Computational notebook: a minibinder against an NAD(P)H-binding protein from Lacticaseibacillus

The target was an NAD(P)H-binding protein from Lacticaseibacillus, and the chain modelled here may be only one of its domains. The binder covered a largely hydrophobic strand, the loop that follows it, and parts of two helices. One helix offers methionine, leucine and alanine, with a lysine and an aspartate among them; the other offers alanine, threonine, valine and tyrosine. The loop adds a proline and a positively charged arginine. Every structure and every binding outcome below was computed; nothing was measured at the bench.

Target sequence: MANILIIGANGQIARLVRSRLLAETPVHLTLYLRRAKRLQQINPRRECVVEADVLDYQALYEAMAGVDVVYANLNGPFAVLAPTIARAMVAAGVARLVYVTHLAPEEADAMPAALKPRIHCTLIDPSRVQQPTGALPEAPQHFGNLAATRRYVADLVVQTIVNPGPNSYSSLGISKLDPDTTRPGN

Starting binder sequence: SALRALIERAARELASRGFDEVVVVYTFTPVADDPDTLRLRLEVLGFVETADGDARLAPPITGTVTV

Predicted structure:
Amino acid sequence: MANILIIGANGQIARLVRSRLLAETPVHLTLYLRRAKRLQQINPRRECVVEADVLDYQALYEAMAGVDVVYANLNGPFAVLAPTIARAMVAAGVARLVYVTHLAPEEADAMPAALKPRIHCTLIDPSRVQQPTGALPEAPQHFGNLAATRRYVADLVVQTIVNPGPNSYSSLGISKLDPDTTRPGN
Amino acid sequence: SALRALIERAARELASRGFDEVVVVYTFTPVADDPDTLRLRLEVLGFVETADGDARLAPPITGTVTV
Repeated sequence: MANILIIGANGQIARLVRSRLLAETPVHLTLYLRRAKRLQQINPRRECVVEADVLDYQALYEAMAGVDVVYANLNGPFAVLAPTIARAMVAAGVARLVYVTHLAPEEADAMPAALKPRIHCTLIDPSRVQQPTGALPEAPQHFGNLAATRRYVADLVVQTIVNPGPNSYSSLGISKLDPDTTRPGN
Repeated sequence: SALRALIERAARELASRGFDEVVVVYTFTPVADDPDTLRLRLEVLGFVETADGDARLAPPITGTVTV
């Protein structure tokens, strides 16, 4: 049975991912956030809650005990938050990261240093681009606002979590974290 | 930066085709023969809302670099 740590568990996309994982997979969730009272309808058989700041390294490291995948959905600066998450992951022996955030332009070039060397990371920047007819956009402007885009990004996150293959989102092929793929009689 | 330039060019191409939202996916994997090196796969996904409220997705614009 896989154990997924969700950091920023009450974000718009994170709520969709949480609901999908509970409905469609047998995973256990650790919900990590600053204001746990905002969570609704916690299933105590499938979910546990850690109320802490993401920059609290000791709390974060302890929350990673027995975790198979870290999913972060955070609005704060990637270059500030990711090094603490990556340090805790390396120390806890967790190698899989799915990270949803809006990247500042300068952060795109700094990302590799935060993640080396032991982390397989999928980073998703759901930027909205406002585009005048025929003109180049000045910069990514907004976190995606279309409900359908949020649903697709949530689906992408779920597929990335349950399928550890490097290129699985172009098809819905299933690489399971589910122990039911283990053959009996061995 | 080269990554920013790629993303901006991909976003302009998608806009010319009528896509108005962009999601950028970065996949970092360790290189088996060099554990201090990461392979980056970049995918730029374009979305437009359909009349039904769903999103139509363009084929991804992709790139790969070593970092």

In the starting design, the binder's first strand ran along the target strand, with backbone hydrogen bonds from Val24, Tyr26 and Phe28 to target Asp125, Leu123 and Cys121. The Tyr26 and Phe28 side chains lay against target Met111, and Phe47 sat against target Thr149 and Tyr152. This design was the first reference.

The first variant carried Arg41→Tyr. Arg41, on the binder's second strand, hydrogen-bonded to target Tyr169. The substitution is worth a look, because it was predicted to impair binding to the target severely. The reference was kept. The model did not settle on a reliable placement for the variant, so no contacts can be read for Tyr41 and the cause stays open.

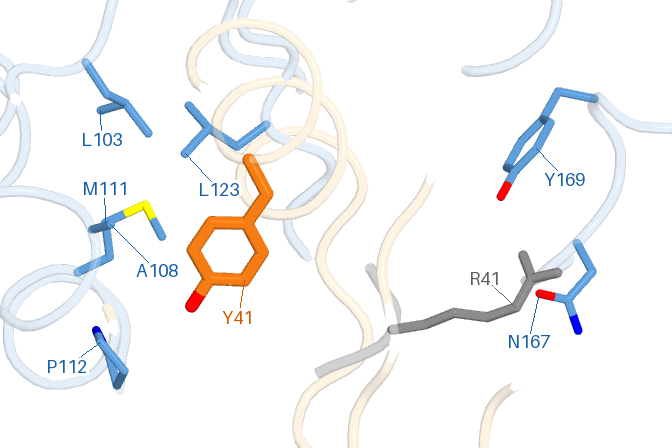
Close-up of Arg41→Tyr laid onto the earlier design's pose, old side chain gray, new one orange, and target residues including Met111, Leu123 and Tyr169 blue. In every panel, a dashed line is a polar contact in that particular model; the text follows the consensus of the predictions, so the two can differ.

Next came Leu57→Asp, on the third strand, where Leu57 made only slight contact with target Tyr152. Against the reference, the Leu57→Asp variant won on predicted affinity and became the new reference. Asp57 hydrogen-bonded to Tyr152 and rested against it, probably because a small acidic side chain can satisfy the tyrosine's polar group where leucine cannot. The binder also shifted, so other contacts may have contributed.

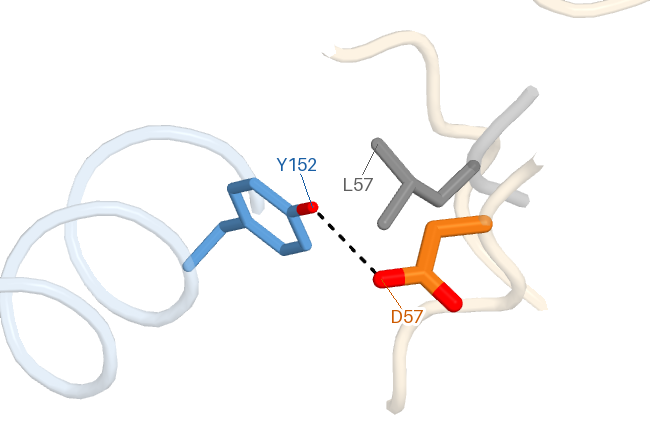
Close-up of Leu57→Asp beside target Tyr152.

Glu21→Leu followed, on the first strand. Glu21 held a salt bridge to target Arg128 and a hydrogen bond to target Thr149. As for Glu21→Leu, the binder ended up with predicted binding about as good as before, and the reference stayed. Leu21 only grazed the same two residues. The lost charge pairing was apparently not costly overall.

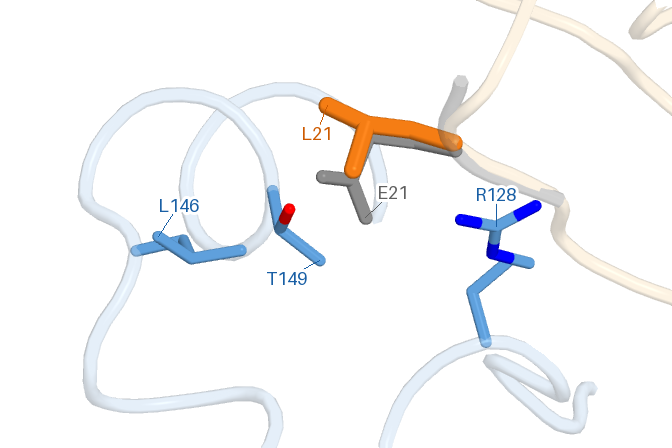
Close-up of Glu21→Leu with target Arg128, Leu146 and Thr149.

The next variant joined Leu3→Gln/Glu49→Asp. Leu3, on the binder's helix, lightly touched target Ala108 and Asp109; Glu49, on the second strand, lay against target Ala148. Following Leu3→Gln/Glu49→Asp, the binder–target complex showed badly impaired predicted binding, and the reference stayed. Gln3 gained a hydrogen bond to Asp109, while Asp49 lost steady contact with the target, perhaps because its side chain is shorter. This variant alone could not divide the blame.

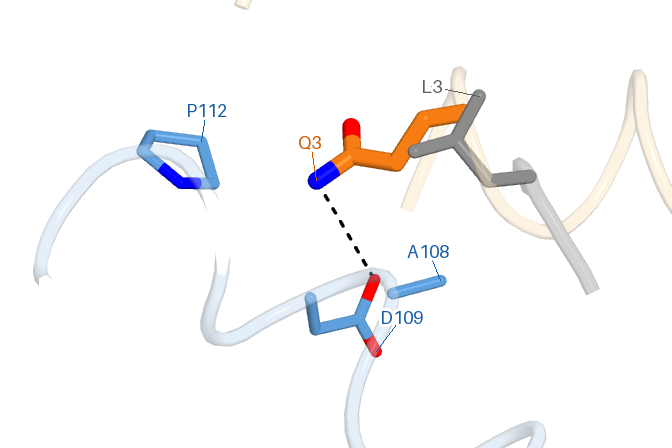
Close-up of Leu3→Gln with target Ala108, Asp109 and Pro112.

Position 21 was then changed again, this time Glu21→Asn, removing the same salt bridge to Arg128 and hydrogen bond to Thr149. Glu21→Asn is worth a look, because it was predicted to improve binding to the target, and it became the new reference. Asn21 touched target Arg128 and Val129 only lightly, and the binder shifted. Those contacts do not explain the gain. Nor does removing the charge by itself, since leucine did that without any advantage.

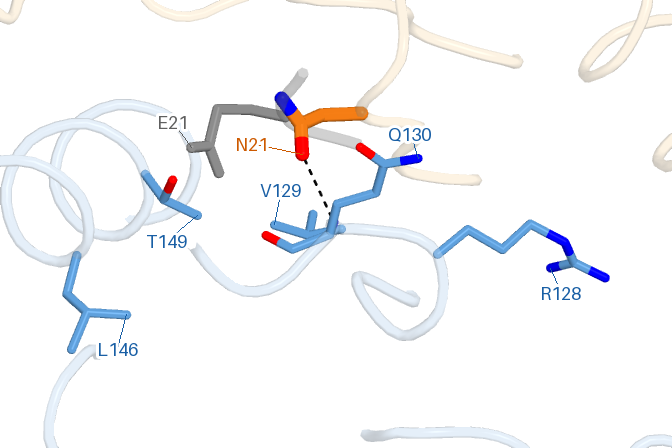
Close-up of Glu21→Asn with target Arg128, Val129, Gln130, Leu146 and Thr149.

Leu3→Gln was now tried alone. In this reference, Leu3 made slight contact with target Met111. Against the reference, the Leu3→Gln variant lost heavily on predicted affinity and was set aside. Gln3 brushed target Ala108 and Pro112, and the hydrogen bond from Asp57 to Tyr152 disappeared as the binder shifted. A polar side chain may suit this partly greasy spot poorly. The glutamine was thus harmful without the change at position 49.

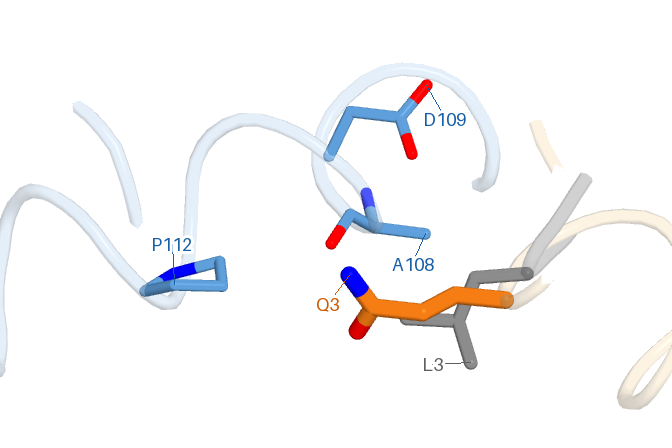
Close-up of Leu3→Gln, tried alone, with target Ala108, Asp109 and Pro112.

Val24→Pro altered the middle of the first strand, where Val24 shared backbone hydrogen bonding with target Asp125. As for Val24→Pro, the binder ended up with worse predicted binding, and the reference stayed. Pro24 kept the backbone link and added side-chain contact with Asp125, but the binder shifted and Asp57 lost its hydrogen bond to Tyr152. Proline's rigid ring is often awkward within a strand, which may be the reason.

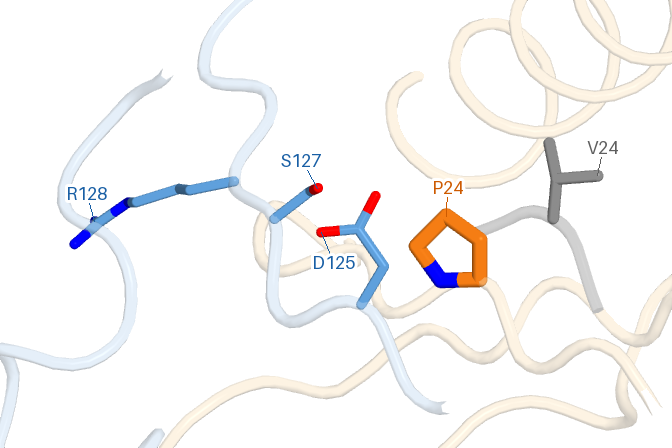
Close-up of Val24→Pro with target Asp125, Ser127 and Arg128.

Leu3→Asn returned to the helix position that lightly touched target Met111. Following Leu3→Asn, the binder–target complex showed impaired predicted binding, and the reference stayed. Asn3 made only faint contact with target Asp109. As with glutamine, the likely problem was a polar group replacing a hydrophobic one.

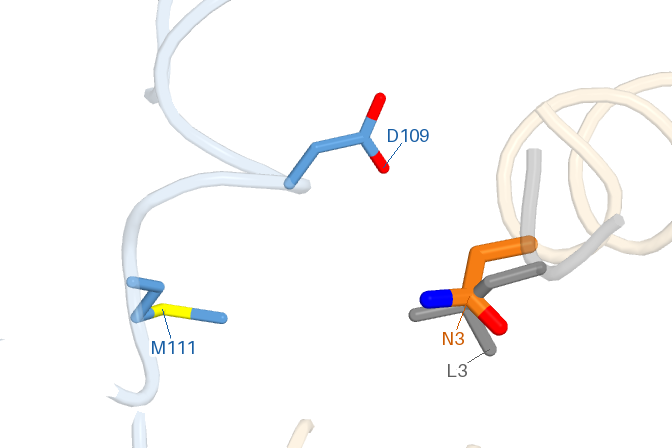
Close-up of Leu3→Asn with target Asp109 and Met111.

Leu38→Phe changed a second-strand residue that lightly touched target Pro112 and Leu115. It is worth a look, because it was not predicted to move binding to the target, and the reference stayed. Phe38 pressed more firmly on Leu115, yet the larger aromatic surface brought no predicted benefit.

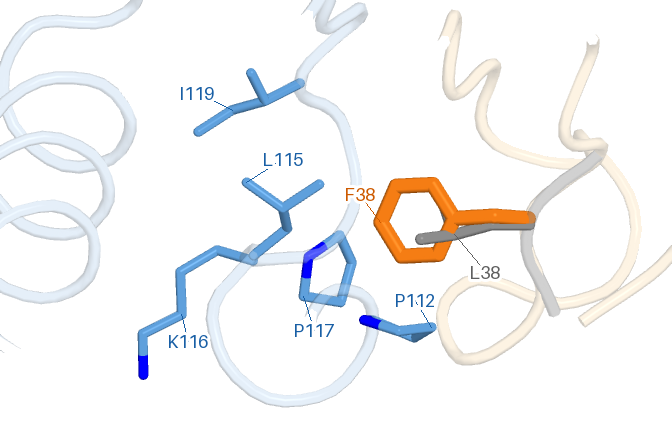
Close-up of Leu38→Phe with target Pro112, Leu115, Lys116, Pro117 and Ile119.

Val24→Phe/Asp57→Leu combined a larger side chain at the Asp125-paired position with the loss of the acid that hydrogen-bonded to target Tyr152. Against the reference, the Val24→Phe/Asp57→Leu variant lost on predicted affinity and was dropped. Phe24 kept the backbone pairing and covered target Asp125 and Ser127; Leu57 lay against target Tyr152 and Ile174. Losing the polar link to Tyr152 may have hurt, but the two changes cannot be separated here.

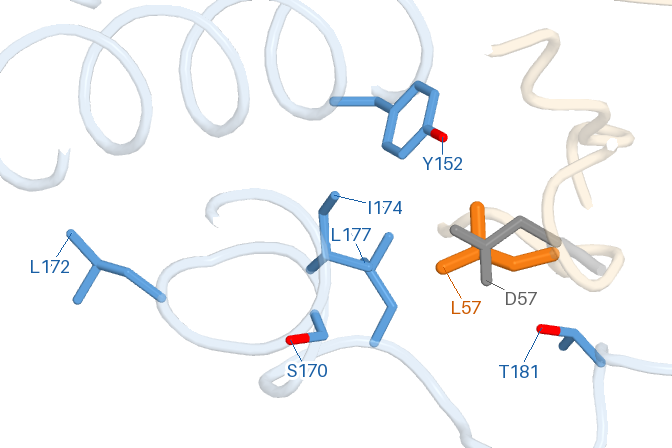
Close-up of Asp57→Leu with target Tyr152, Ser170, Leu172, Ile174, Leu177 and Thr181.

Thr27→Asp/Thr29→Glu placed two acids on the first strand. Thr27 had lightly touched target Cys121 and Thr122, and Thr29 target His120. As for Thr27→Asp/Thr29→Glu, the binder ended up with predicted binding about as good as before, so the reference stayed. Asp27 hydrogen-bonded to His120 and Thr122, and Glu29 to target Asn167. These polar contacts may simply have offset the cost of taking charged groups out of water.

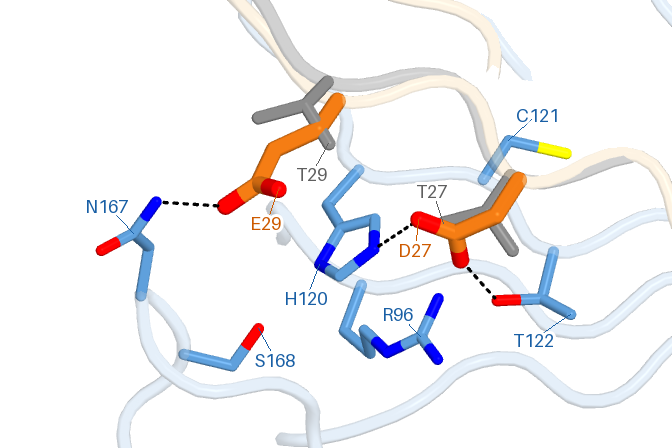
Close-up of Thr27→Asp/Thr29→Glu with target Arg96, His120, Cys121, Thr122, Asn167 and Ser168.

Leu38→Val trimmed the residue near target Pro112 and Leu115. Following Leu38→Val, the binder–target complex showed essentially unchanged predicted binding, and the reference stayed. Val38 rested on Pro112, while the shifted binder gained a salt bridge from Arg4 to target Glu106 but lost Tyr26's contact with Met111. With phenylalanine also neutral, side-chain size seems to matter little here.

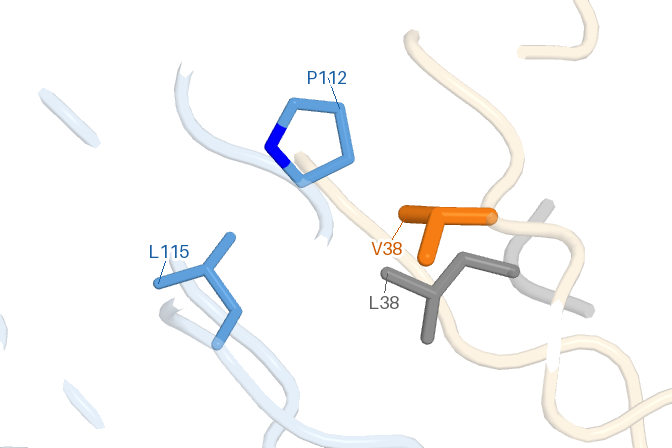
Close-up of Leu38→Val with target Pro112 and Leu115.

Val22→Ile/Glu49→Ile enlarged two hydrophobic patches. Val22 had lightly touched target Asp125, Pro126, Arg128 and Val129, and Glu49 lay against target Ala148. The pair is worth a look, because it was predicted to improve binding to the target, and it became the new reference. Ile22 paired through its backbone with Arg128 and covered it; Ile49 spread over target Asn145, Ala148 and Thr149. Added hydrophobic contact is a plausible reason, though the share owed to each change is unknown.

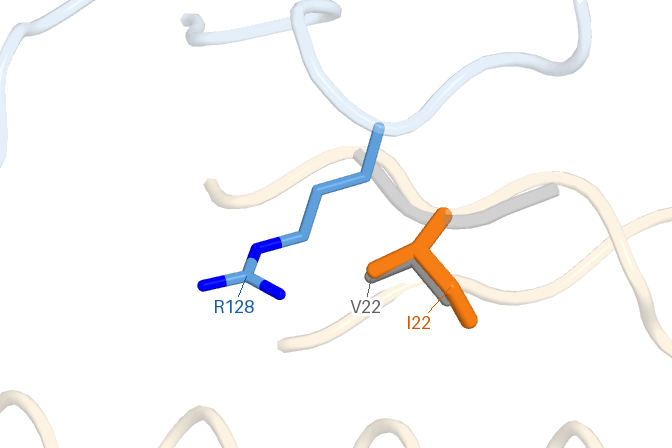
Close-up of Val22→Ile beside target Arg128.

Thr27→Asp was then tested by itself, replacing a threonine that lightly touched target Cys121 and Thr122. Against the reference, the Thr27→Asp variant tied on predicted affinity, and the reference stayed. Asp27 again hydrogen-bonded to target His120 and Thr122, and again this appeared to bring no net gain.

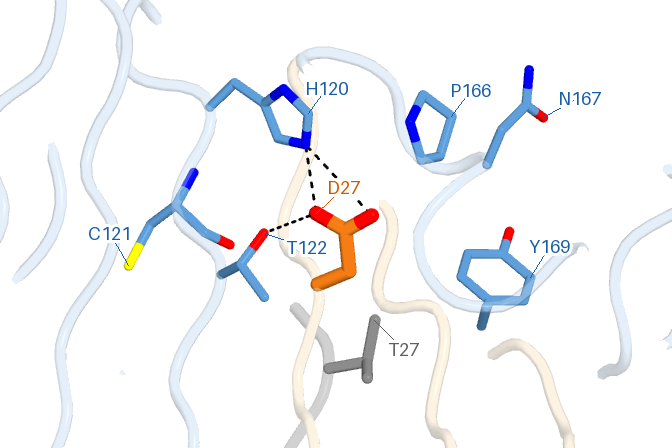
Close-up of Thr27→Asp with target His120, Cys121, Thr122, Pro166, Asn167 and Tyr169.

Asp57→Tyr replaced the acid that hydrogen-bonded to target Tyr152 and rested on it. As for Asp57→Tyr, the binder ended up with worse predicted binding, and the reference stayed. Tyr57 lay instead against target Ile174, Ser175 and Pro179, and Ala55 lost its contact with Tyr152. The new aromatic contacts apparently did not repay those losses.

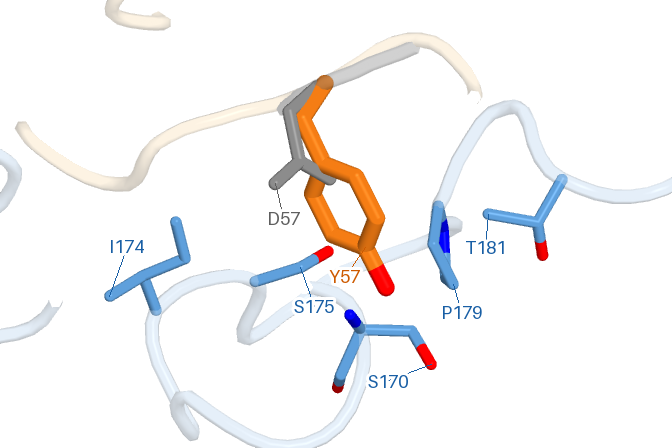
Close-up of Asp57→Tyr with target Ser170, Ile174, Ser175, Pro179 and Thr181.

Val23→Leu came last, on the first strand, where Val23 sat against target Pro126. Following Val23→Leu, the binder–target complex showed largely unchanged predicted binding, and the reference stayed. Leu23 reached target Pro126, Val129, Tyr152 and Val153, so broader hydrophobic contact did not translate into a predicted gain.

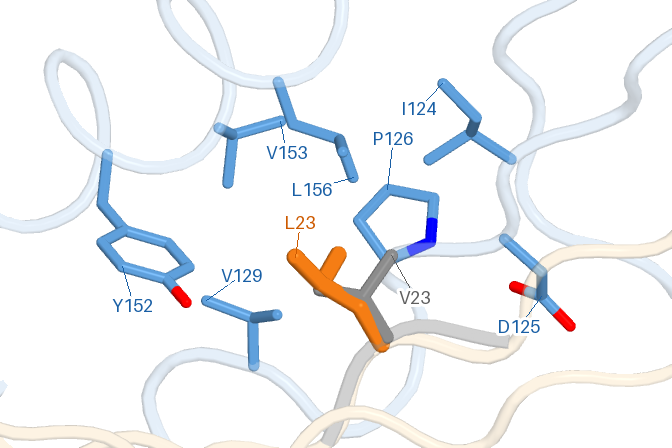
Close-up of Val23→Leu with target Ile124, Asp125, Pro126, Val129, Tyr152, Val153 and Leu156.

The overall best was therefore the variant carrying Leu57→Asp, Glu21→Asn and Val22→Ile/Glu49→Ile, predicted to bind far better than the starting design. In its modelled complex, Asn21 also hydrogen-bonded to the backbone of target Gln130.

Final binder sequence: SALRALIERAARELASRGFDNIVVVYTFTPVADDPDTLRLRLEVLGFVITADGDARDAPPITGTVTV

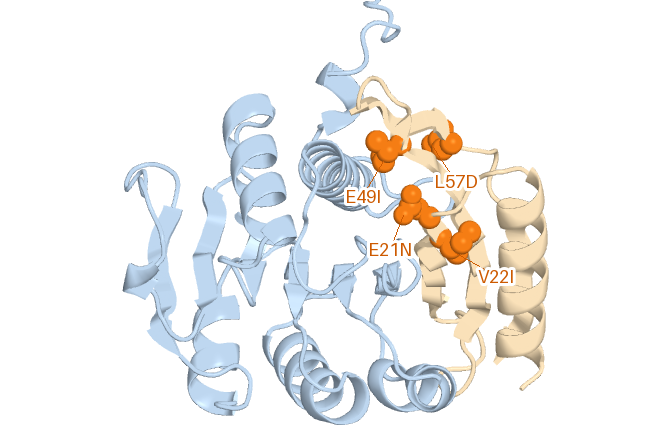
The whole final complex, target pale blue and binder pale orange, with side chains that differ from the start shown as orange spheres.

Taken together, the predictions favor a binder whose first strand pairs with the target strand through Val24, Tyr26 and Phe28, with the two aromatic side chains on target Met111 and its neighbors. Position 57 favors aspartate, which can hydrogen-bond to target Tyr152; leucine was worse in the direct comparison, and so was tyrosine. Position 21 favors asparagine over glutamate, for reasons the contacts leave unclear, while leucine merely matched glutamate. Isoleucines at 22 and 49 are favored as a pair, covering target Arg128 and the Ala148 patch.

Position 3 should stay leucine: glutamine and asparagine both hurt. Position 24 is best left as valine, since proline was worse and phenylalanine failed alongside a change at 57. Arg41 should not become tyrosine. Positions 23, 27 and 38 tolerated the changes tried without gain, as did 29 when changed together with 27. More contact, or one more hydrogen bond, was not by itself a reliable sign of stronger predicted binding.